The binder covers a largely nonpolar patch on the UPF0301 protein Hneap_1356 from Pseudomonadota. An extended loop forms one side of this surface and a helix near the C terminus forms the other, with short strand segments and a few polar side chains nearby. The binder is a helical minibinder of 93 residues.

Target sequence: MIKFPPEDHSQTPTIEAQDKRPARTSTISFTDPIQLKNQILIAMPSLDDPNFNHTVTYVCEHNEDGAMGITINRPLDVTLGDIFDHMKISCSNPSIRGRPVFMGGPVALERGFVLHTPHGGWESTLEITDEIGLTTSKDILQALAEGAGPARAVIALGYSGWSEGQLEQELADNTWLTVAATTELIFDYPVEERWAAAARSLGVDMNLLSGEAGHA

Starting binder sequence: EDLLEFLARKGPGNLFDRFQAVAEFVRENPEALDDPRQARNIAYFALFFFEFYMEYGDEEELAFLRRFFQVPGLRRVILRYARNPELLDFVRQ

Folding the sequences together gives this model.
């Protein structure tokens, strides 16, 4: 398990999310809902805040128990090399060591997540799609340090969680716009361009505005 | 019909198509600007489109943005609900 204690909690952006927990079985919440796994959430701007944070969050999991996501455009002052040093992983390659680490969300800020493509057989991988995985085991970090890791990766600390029904309610409240994710958006666009790239992708997949999908 | 239901009915389109749909709704439903919930949602979209198109818009998109903010009643809604100083300056003149 990748673990990295946060050293400066006062710099962590505030993200409104509840801890996800399995509670009880619900058989009705997914008969006809919009499935948001492998979608991008674009935060609507705050009307009350004179400054705007244009967060872009990738939804890794969405089911009857809730949802989990990784924010992909909030770099931390921590680099991959800092994670390697903390975990006693040897790496002298400056380009690997200098790779950014992202604030993935406010939950479990000490836990590391590697969002990646392609799949590579690491021990603790959630297979989000046929191409995209989320790995939490140390073996992926060792592979990255040796130059044998996934071709494309976002390394994050922490995640966003939504409880049962919470993400759906936030969509109904116009808190988020949604688009289908692409590997180019997640992995290839410069961080500062990800919000605009996501916004340009709005279209058919902005179906949170369709009441039909959220009503069954 | 409120704004979100209207947008759902319009079907697929790109971001600019969505902006045009919001503008169409406001023009055809001016009373929505007097309903606090609908006015707030219109303000959310206005601010989103302002932020995007002021930075990334081409000549046609910017011209449309300027026309959108001239819709009767929209200035009042923005001044009531929005706190973004660049948008407020844009709307005030």
């Amino acid at each position: 398990m990748i673990k990295f204690p946060p050293e400066d909690h006062s710099q962590t952006p505030t993200i409104e999310a509840q801890d996800k927990r399995p509670a009880r079985t619900s058989t009705i919440s997914f008969t006809d809902p919009i499935q948001l796994k492998n979608q991008i959430l674009i935060a609507m701007p705050s009307l009350d805040d004179p400054n705007f944070n244009h967060t872009v969050t990738y939804v890794c999991e969405h089911n009857e128990d809730g949802a989990m996501g990784i924010t992909i455009n909030r770099p931390l002052d921590v680099t991959l090399g800092d994670i390697f040093d903390h975990m006693k992983i040897s790496c002298s390659n400056p380009s690997i060591r200098g790779r950014p680490v992202f604030m993935g969300g406010p939950v479990a800020l000490e836990r590391g997540f590697v969002l990646h493509t392609p799949h590579g057989g690491w021990e603790s991988t959630l297979e989000i799609t046929d191409e995209i995985g989320l790995t939490t085991s140390k073996d992926i970090l060792q592979a990255l340090a040796e130059g044998a890791g996934p071709a494309r990766a976002v390394i994050a600390l922490g995640y966003s969680g939504w409880s049962e029904g919470q993400l759906e309610q936030e969509l109904a409240d116009n808190t988020w716009l949604t688009v289908a994710a692409t590997t180019e958006l997640i992995f290839d666009y410069p961080v500062e361009e990800r919000w605009a790239a996501a916004a340009r992708s709005l279209g058919v997949d902005m179906n949170l505005l369709s009441g039909e999908a959220g009503h069954a | 019909e409120d704004l979100l239901e209207f947008l759902a009915r319009k079907g697929p389109g790109n971001l600019f198509d969505r902006f045009q749909a919001v503008a169409e709704f406001v023009r055809e439903n001016p009373e929505a600007l007097d309903d606090p919930r609908q006015a707030r949602n219109i303000a959310y979209f206005a601010l989103f489109f302002f932020e995007f198109y002021m930075e990334y818009g081409d000549e046609e998109e910017l011209a449309f943005l300027r026309r959108f903010f001239q819709v009767p009643g929209l200035r009042r809604v923005i001044l009531r609900y929005a706190r973004n100083p660049e948008l407020l300056d844009f709307v005030r003149q």

All structures here are computed rather than measured, so every effect on binding is a prediction. Each mutant is built on the best design so far and compared with it.

## Mutant 1: positions 44, 47 and 51

The substitutions are Y to F at position 44, L to S at position 47 and E to A at position 51, all in the binder's fourth helix. Y44 lies against target P45 and L47, binder L47 meets target P45, and E51 rests on target F52 and hydrogen bonds to H54. The mutant ranks far worse and is dropped. No reliable complex emerges. Removing nonpolar bulk and a hydrogen bond together may be too costly, although the individual effects cannot be separated.

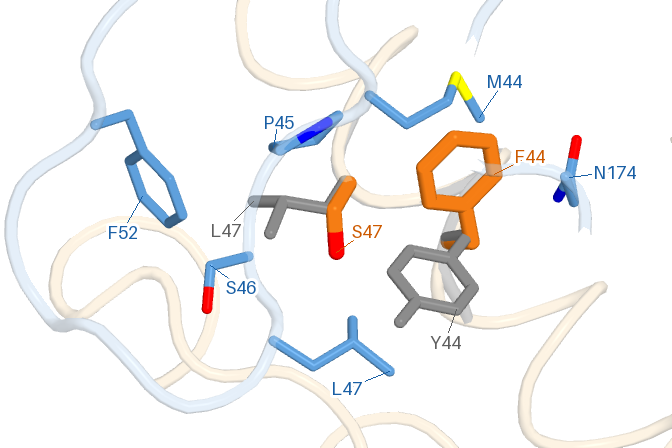
Y to F at position 44 and L to S at position 47, overlaid on the earlier pose near target P45 and L47, with old side chains gray, new ones orange and target residues blue. In every panel, a dashed line is a polar contact in that particular model; the text counts only contacts that most of the models share.

## Mutant 2: positions 15 and 44

This mutant combines L to M at position 15, in the second helix, with Y to I at position 44. L15 contacts target A199 and L202, sharing a backbone hydrogen bond with the latter, while Y44 covers target P45 and L47. The pair is expected to enhance affinity and is kept. M15 sits against target L177 and A199, and I44 adds target M44 to the old contacts. A compact, branched side chain may suit this nonpolar loop, but either substitution could be responsible.

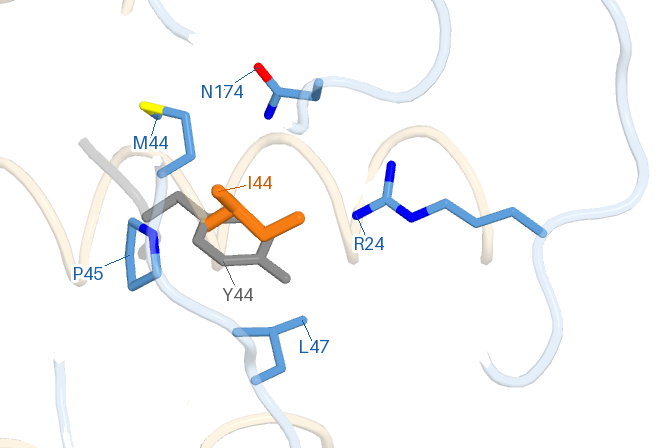
Y to I at position 44, beside target M44, P45 and L47.

## Mutant 3: position 13

G to E at position 13 alters a binder loop whose backbone hydrogen bonds to target G203 and V204. The mutant ranks better and becomes the best design so far. E13 only grazes target L202 and G203, while binder R18 moves from target V204 and M206 to L177. These contacts do not explain the gain.

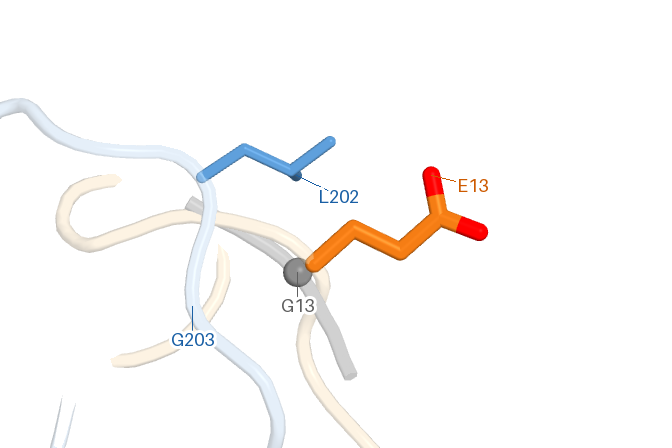
G to E at position 13, with target L202 and G203.

## Mutant 4: positions 43 and 45

The fourth helix receives A to G at position 43 and F to Y at position 45. A43 touches target L47, and F45 contacts target M44 and N174. Predicted affinity is enhanced, and both substitutions carry forward. G43 hardly reaches the target, whereas Y45 lies on target M44 and L177. Binder L47 now meets target L47, E51 regains its hydrogen bond to target H54, and R83 reaches target P50. The helix may be seating more closely, through either substitution or both.

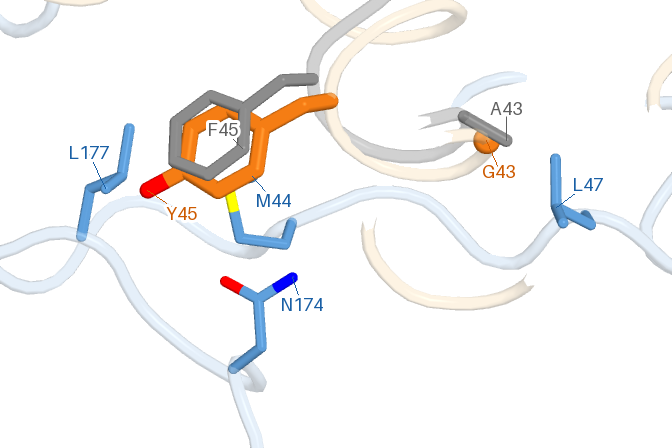
F to Y at position 45 and A to G at position 43, among target M44, L47, N174 and L177.

## Mutant 5: positions 41 and 86

N to A at position 41 accompanies E to W at position 86. N41, in the fourth helix, hydrogen bonds to target N174, while E86, in the seventh, has no lasting contact. The combination is expected to reduce affinity and is set aside. A41 scarcely touches target N174. W86 reaches target F52 and binder R40 forms a salt bridge with target D48, but these gains may not repay the lost hydrogen bond.

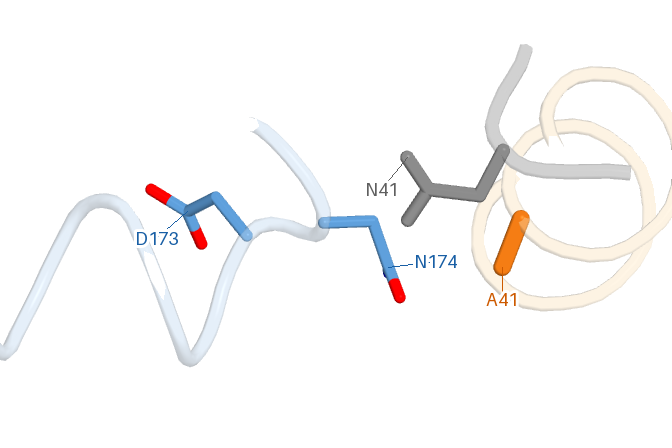
N to A at position 41, near target D173 and N174.

## Mutant 6: positions 37 and 52

Here the fourth helix carries R to E at position 37 and F to Y at position 52. R37 has no persistent partner, whereas binder F52 lies along target W195, A196, A199 and R200. The mutant ranks much worse and is discarded. The binder shifts, Y52 retains only target W195 and A199, and E37 makes no stable contact. A hydroxyl may fit poorly against this mostly nonpolar helix face, though the charge reversal could also matter.

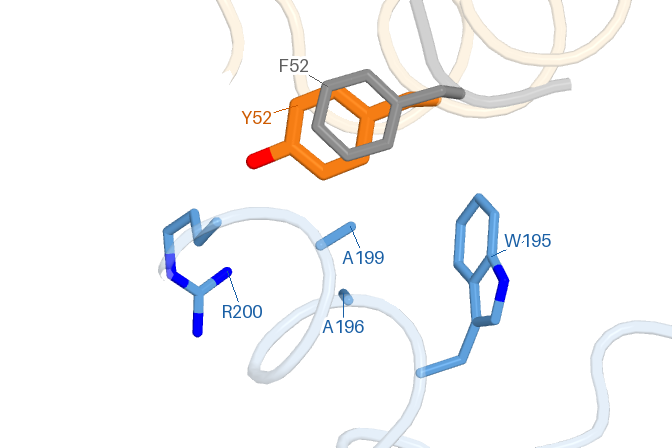
F to Y at position 52, against target W195, A196, A199 and R200.

## Mutant 7: positions 56 and 83

The substitutions are Y to D at position 56 and R to K at position 83. Y56, in the fourth helix, covers target W195, A196 and R200. R83, in a loop, contacts target D48 and P50 and shares a backbone hydrogen bond with target L47. Affinity is predicted to be sharply reduced, so neither is kept. The complex cannot be modeled with confidence. Trading a ring for a small charged group seems the likelier cause, since lysine preserves arginine's charge.

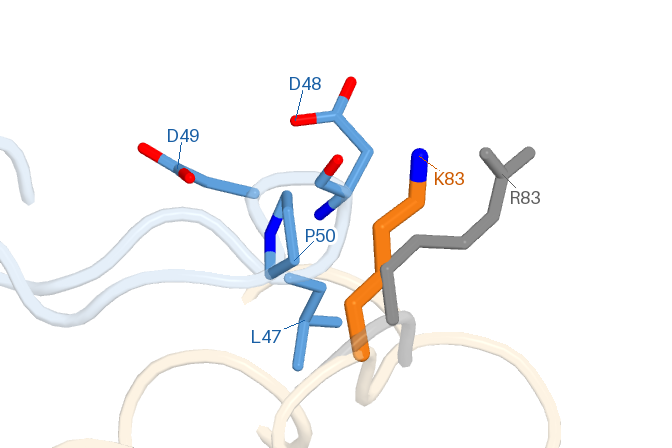
R to K at position 83, overlaid on the earlier pose beside target L47, D48 and P50.

## Mutant 8: positions 18 and 51

R to K at position 18, in the second helix, is paired with E to D at position 51. R18 touches target L202, and E51 contacts target F52 and hydrogen bonds to H54. The ranking is essentially unchanged, and the best design so far stands. K18 only skims the target. D51 keeps both partners and adds target W195, suggesting that either acidic side chain can serve here.

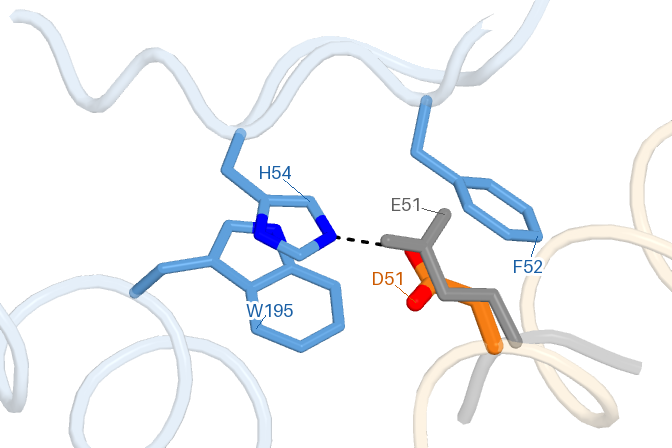
E to D at position 51, with target F52, H54 and W195.

## Mutant 9: positions 15, 41 and 45

This mutant has M to L at position 15, N to H at position 41 and Y to R at position 45. M15 contacts target A199 and L202, N41 hydrogen bonds to target N174, and Y45 rests on target M44 and L177. It ranks far worse and is abandoned, with no dependable binding position. Placing a charge against methionine and leucine is a plausible cause, but it is not tested alone.

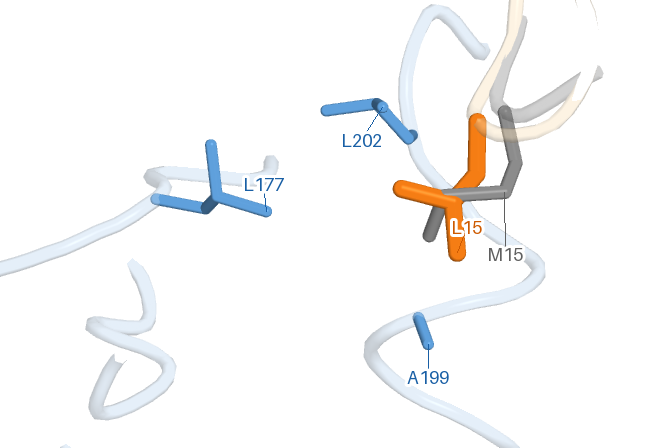
M to L at position 15, overlaid on the earlier pose near target L177, A199 and L202.

## Mutant 10: positions 45 and 81

Y to F at position 45 comes with Y to R at position 81. Y45 contacts target M44 and L177, while Y81, in the sixth helix, just brushes target L47 and D48. Reduced affinity is expected, and the pair is not retained. F45 keeps its partners and adds target N174, and R81 meets target L47 and forms a salt bridge with D48. Binder P85, however, leaves target P50. That loss or the missing hydroxyl may offset the new contacts.

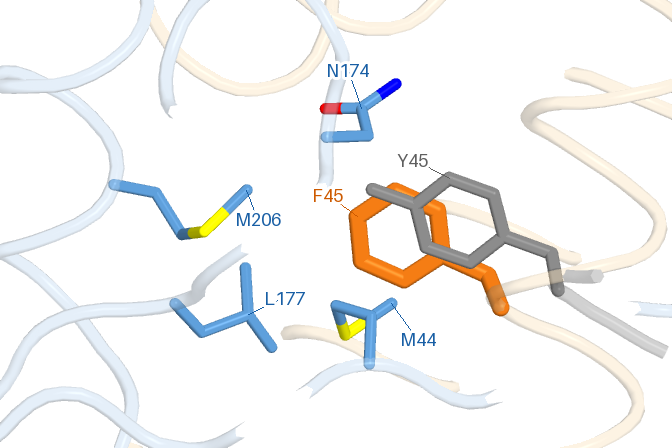
Y to F at position 45, beside target M44, N174 and L177.

## Mutant 11: positions 8 and 37

A to L at position 8, in the first helix, joins R to L at position 37. Neither original residue holds a consistent contact with the target. The mutant ranks much worse and is dropped. Its placement is uncertain, and the contacts offer no explanation. The added leucines might disturb the binder's own fold.

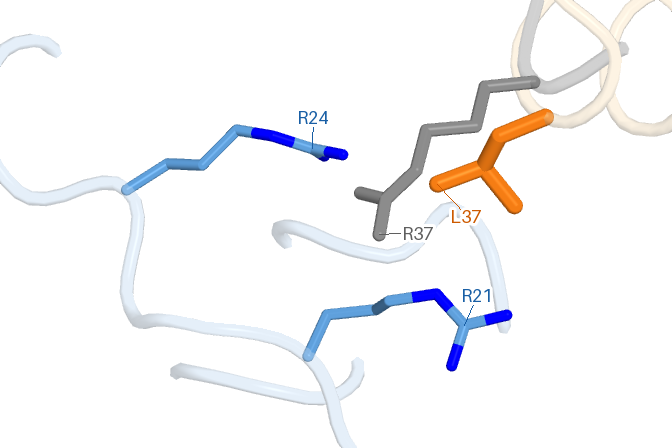
R to L at position 37, overlaid on the earlier pose with target R21 and R24.

## Mutant 12: position 4

L to Y at position 4 replaces a first-helix residue that leans on target N174. The substitution is expected to reduce affinity greatly and is rejected. Y4 makes only a glancing contact with target L171. Binder R40 gains a salt bridge to target D48, but binder N41 loses its hydrogen bond to N174. The ring is probably too bulky for this corner.

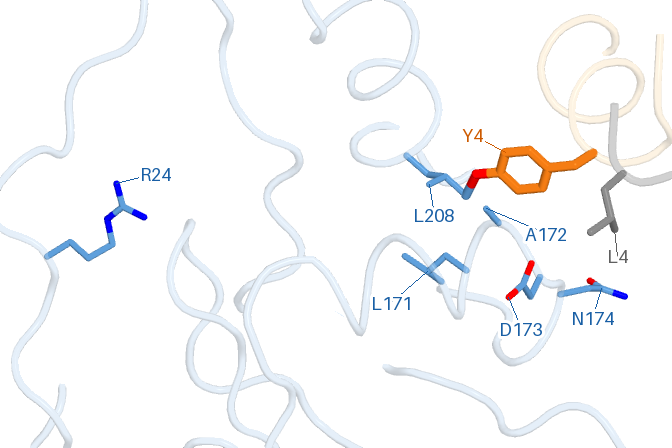
L to Y at position 4, near target L171, A172 and N174.

## Mutant 13: position 45

Y to W at position 45 enlarges the ring lying on target M44 and L177. The mutant ranks far worse, so tyrosine stays. W45 touches the same residues, but the binder moves and its P85 separates from target P50. The larger ring apparently fits only by displacing the rest of the interface.

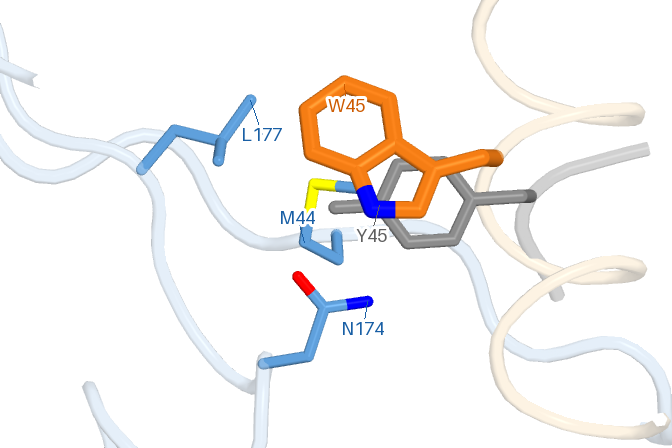
Y to W at position 45, with target M44, N174 and L177.

## Mutant 14: positions 45 and 81

Y to F at position 45 is now combined with Y to W at position 81. Y45 sits on target M44 and L177, and Y81 lightly touches target L47 and D48. This pair ranks worse and is left behind. W81 lies against target L47, F45 exchanges target L177 for N174, and binder N41 loses its hydrogen bond to N174. Both reversions to F45 fare worse, hinting that tyrosine is preferred, although each also changes position 81.

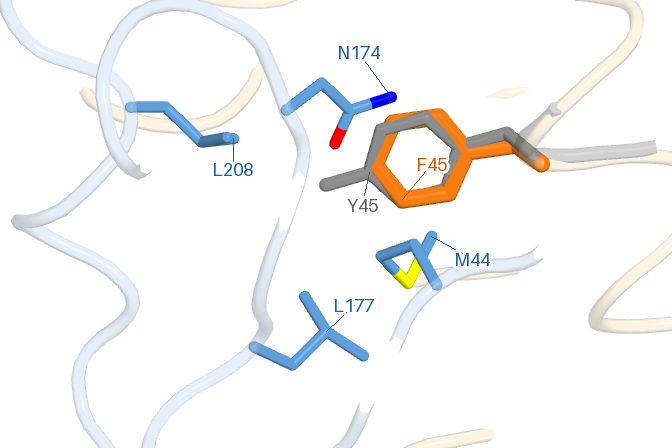
Y to F at position 45, among target M44, N174 and L177.

## Mutant 15: positions 4, 15 and 41

The substitutions are L to N at position 4, M to L at position 15 and N to D at position 41. L4 touches target N174, N41 hydrogen bonds to it, and M15 contacts target A199 and L202. Together they are expected to enhance affinity, giving a new best design so far. N4 hydrogen bonds to target N174 and the backbone of A172, D41 also bonds to N174, and L15 rests on target A199. Binder Y56 gains a hydrogen bond to target R200 involving the backbone. Small polar groups appear to suit the rim around N174, though the credit cannot be divided.

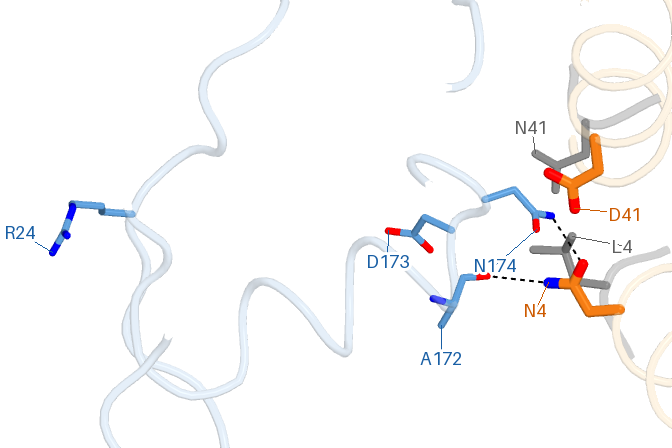
L to N at position 4 and N to D at position 41, around target A172 and N174.

## Mutant 16: positions 58 and 84

Two binder loops change, through D to E at position 58 and N to H at position 84. D58 has no regular contact, while N84 hydrogen bonds to the backbone of target P50. Predicted affinity stays about level, and neither substitution is adopted. E58 remains unengaged. H84 bonds to the backbone of target S46, L47 and D49 and touches L47 and P50, but binder P85 loses target P50. The gains and losses may cancel.

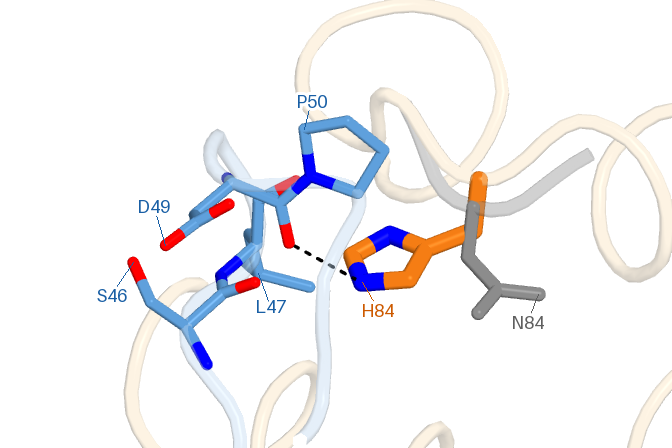
N to H at position 84, beside target S46, L47, D49 and P50.

## Mutant 17: position 85

P to W at position 85 replaces the seventh-helix proline that rests on target P50. The mutant ranks worse and is not kept. W85 finds no stable partner. Proline probably offers both a compact contact and a rigid backbone near the start of the helix.

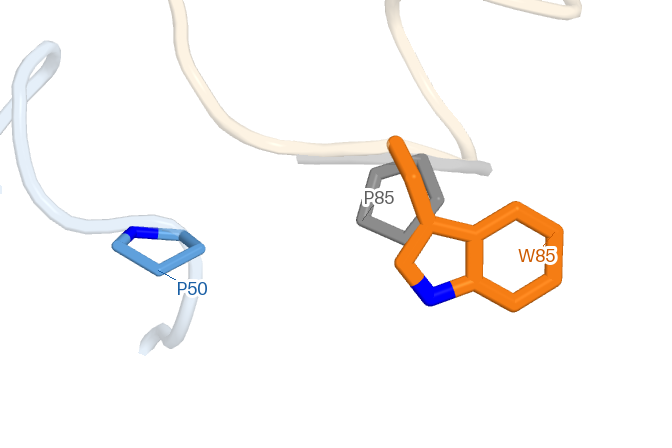
P to W at position 85, with target P50.

## The resulting design and the target's preferences

Mutant 15 is the best design overall, ranking far better than the start with a confidently predicted interface. It differs from the start by N4, E13, D41, G43, I44 and Y45, with position 15 back to leucine.

Final binder sequence: EDLNEFLARKGPENLFDRFQAVAEFVRENPEALDDPRQARDIGIYALFFFEFYMEYGDEEELAFLRRFFQVPGLRRVILRYARNPELLDFVRQ

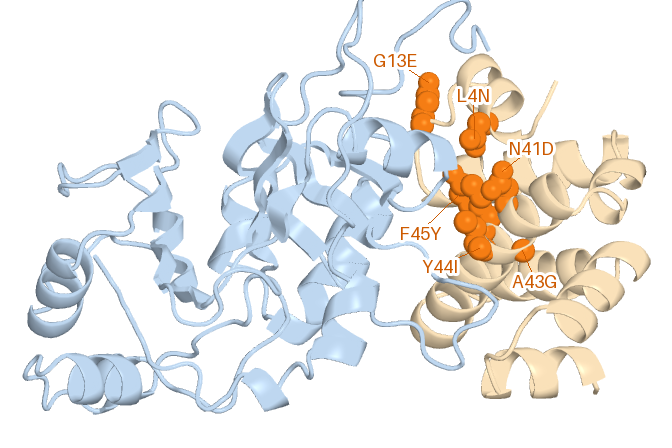
The final complex, with the target pale blue, the binder pale orange and side chains that differ from the start as orange spheres.

The predictions favor a nonpolar core on the binder's fourth helix. I44 and L47 cover target P45 and L47, Y45 meets target M44 and L177, and F48, never substituted, spans the target's loop and helix. Binder F52 and Y56 present rings to target W195 and A196, while leucine or methionine at position 15 covers target A199.

Around this core, the models favor small hydrogen-bonding residues at positions 4 and 41 for target N174, and an acidic residue at position 51 for target H54. Binder R83, N84 and P85 hold the target loop from L47 to P50. The favored E13 has no clear explanation in its contacts.

The clearest things to avoid are tyrosine at position 4 and tryptophan at positions 45 and 85. Combined substitutions also caution against a charge at positions 45 or 56 and a hydroxyl at position 52. Added contacts alone are a poor guide, as every mutant that gains a salt bridge to target D48 ranks worse.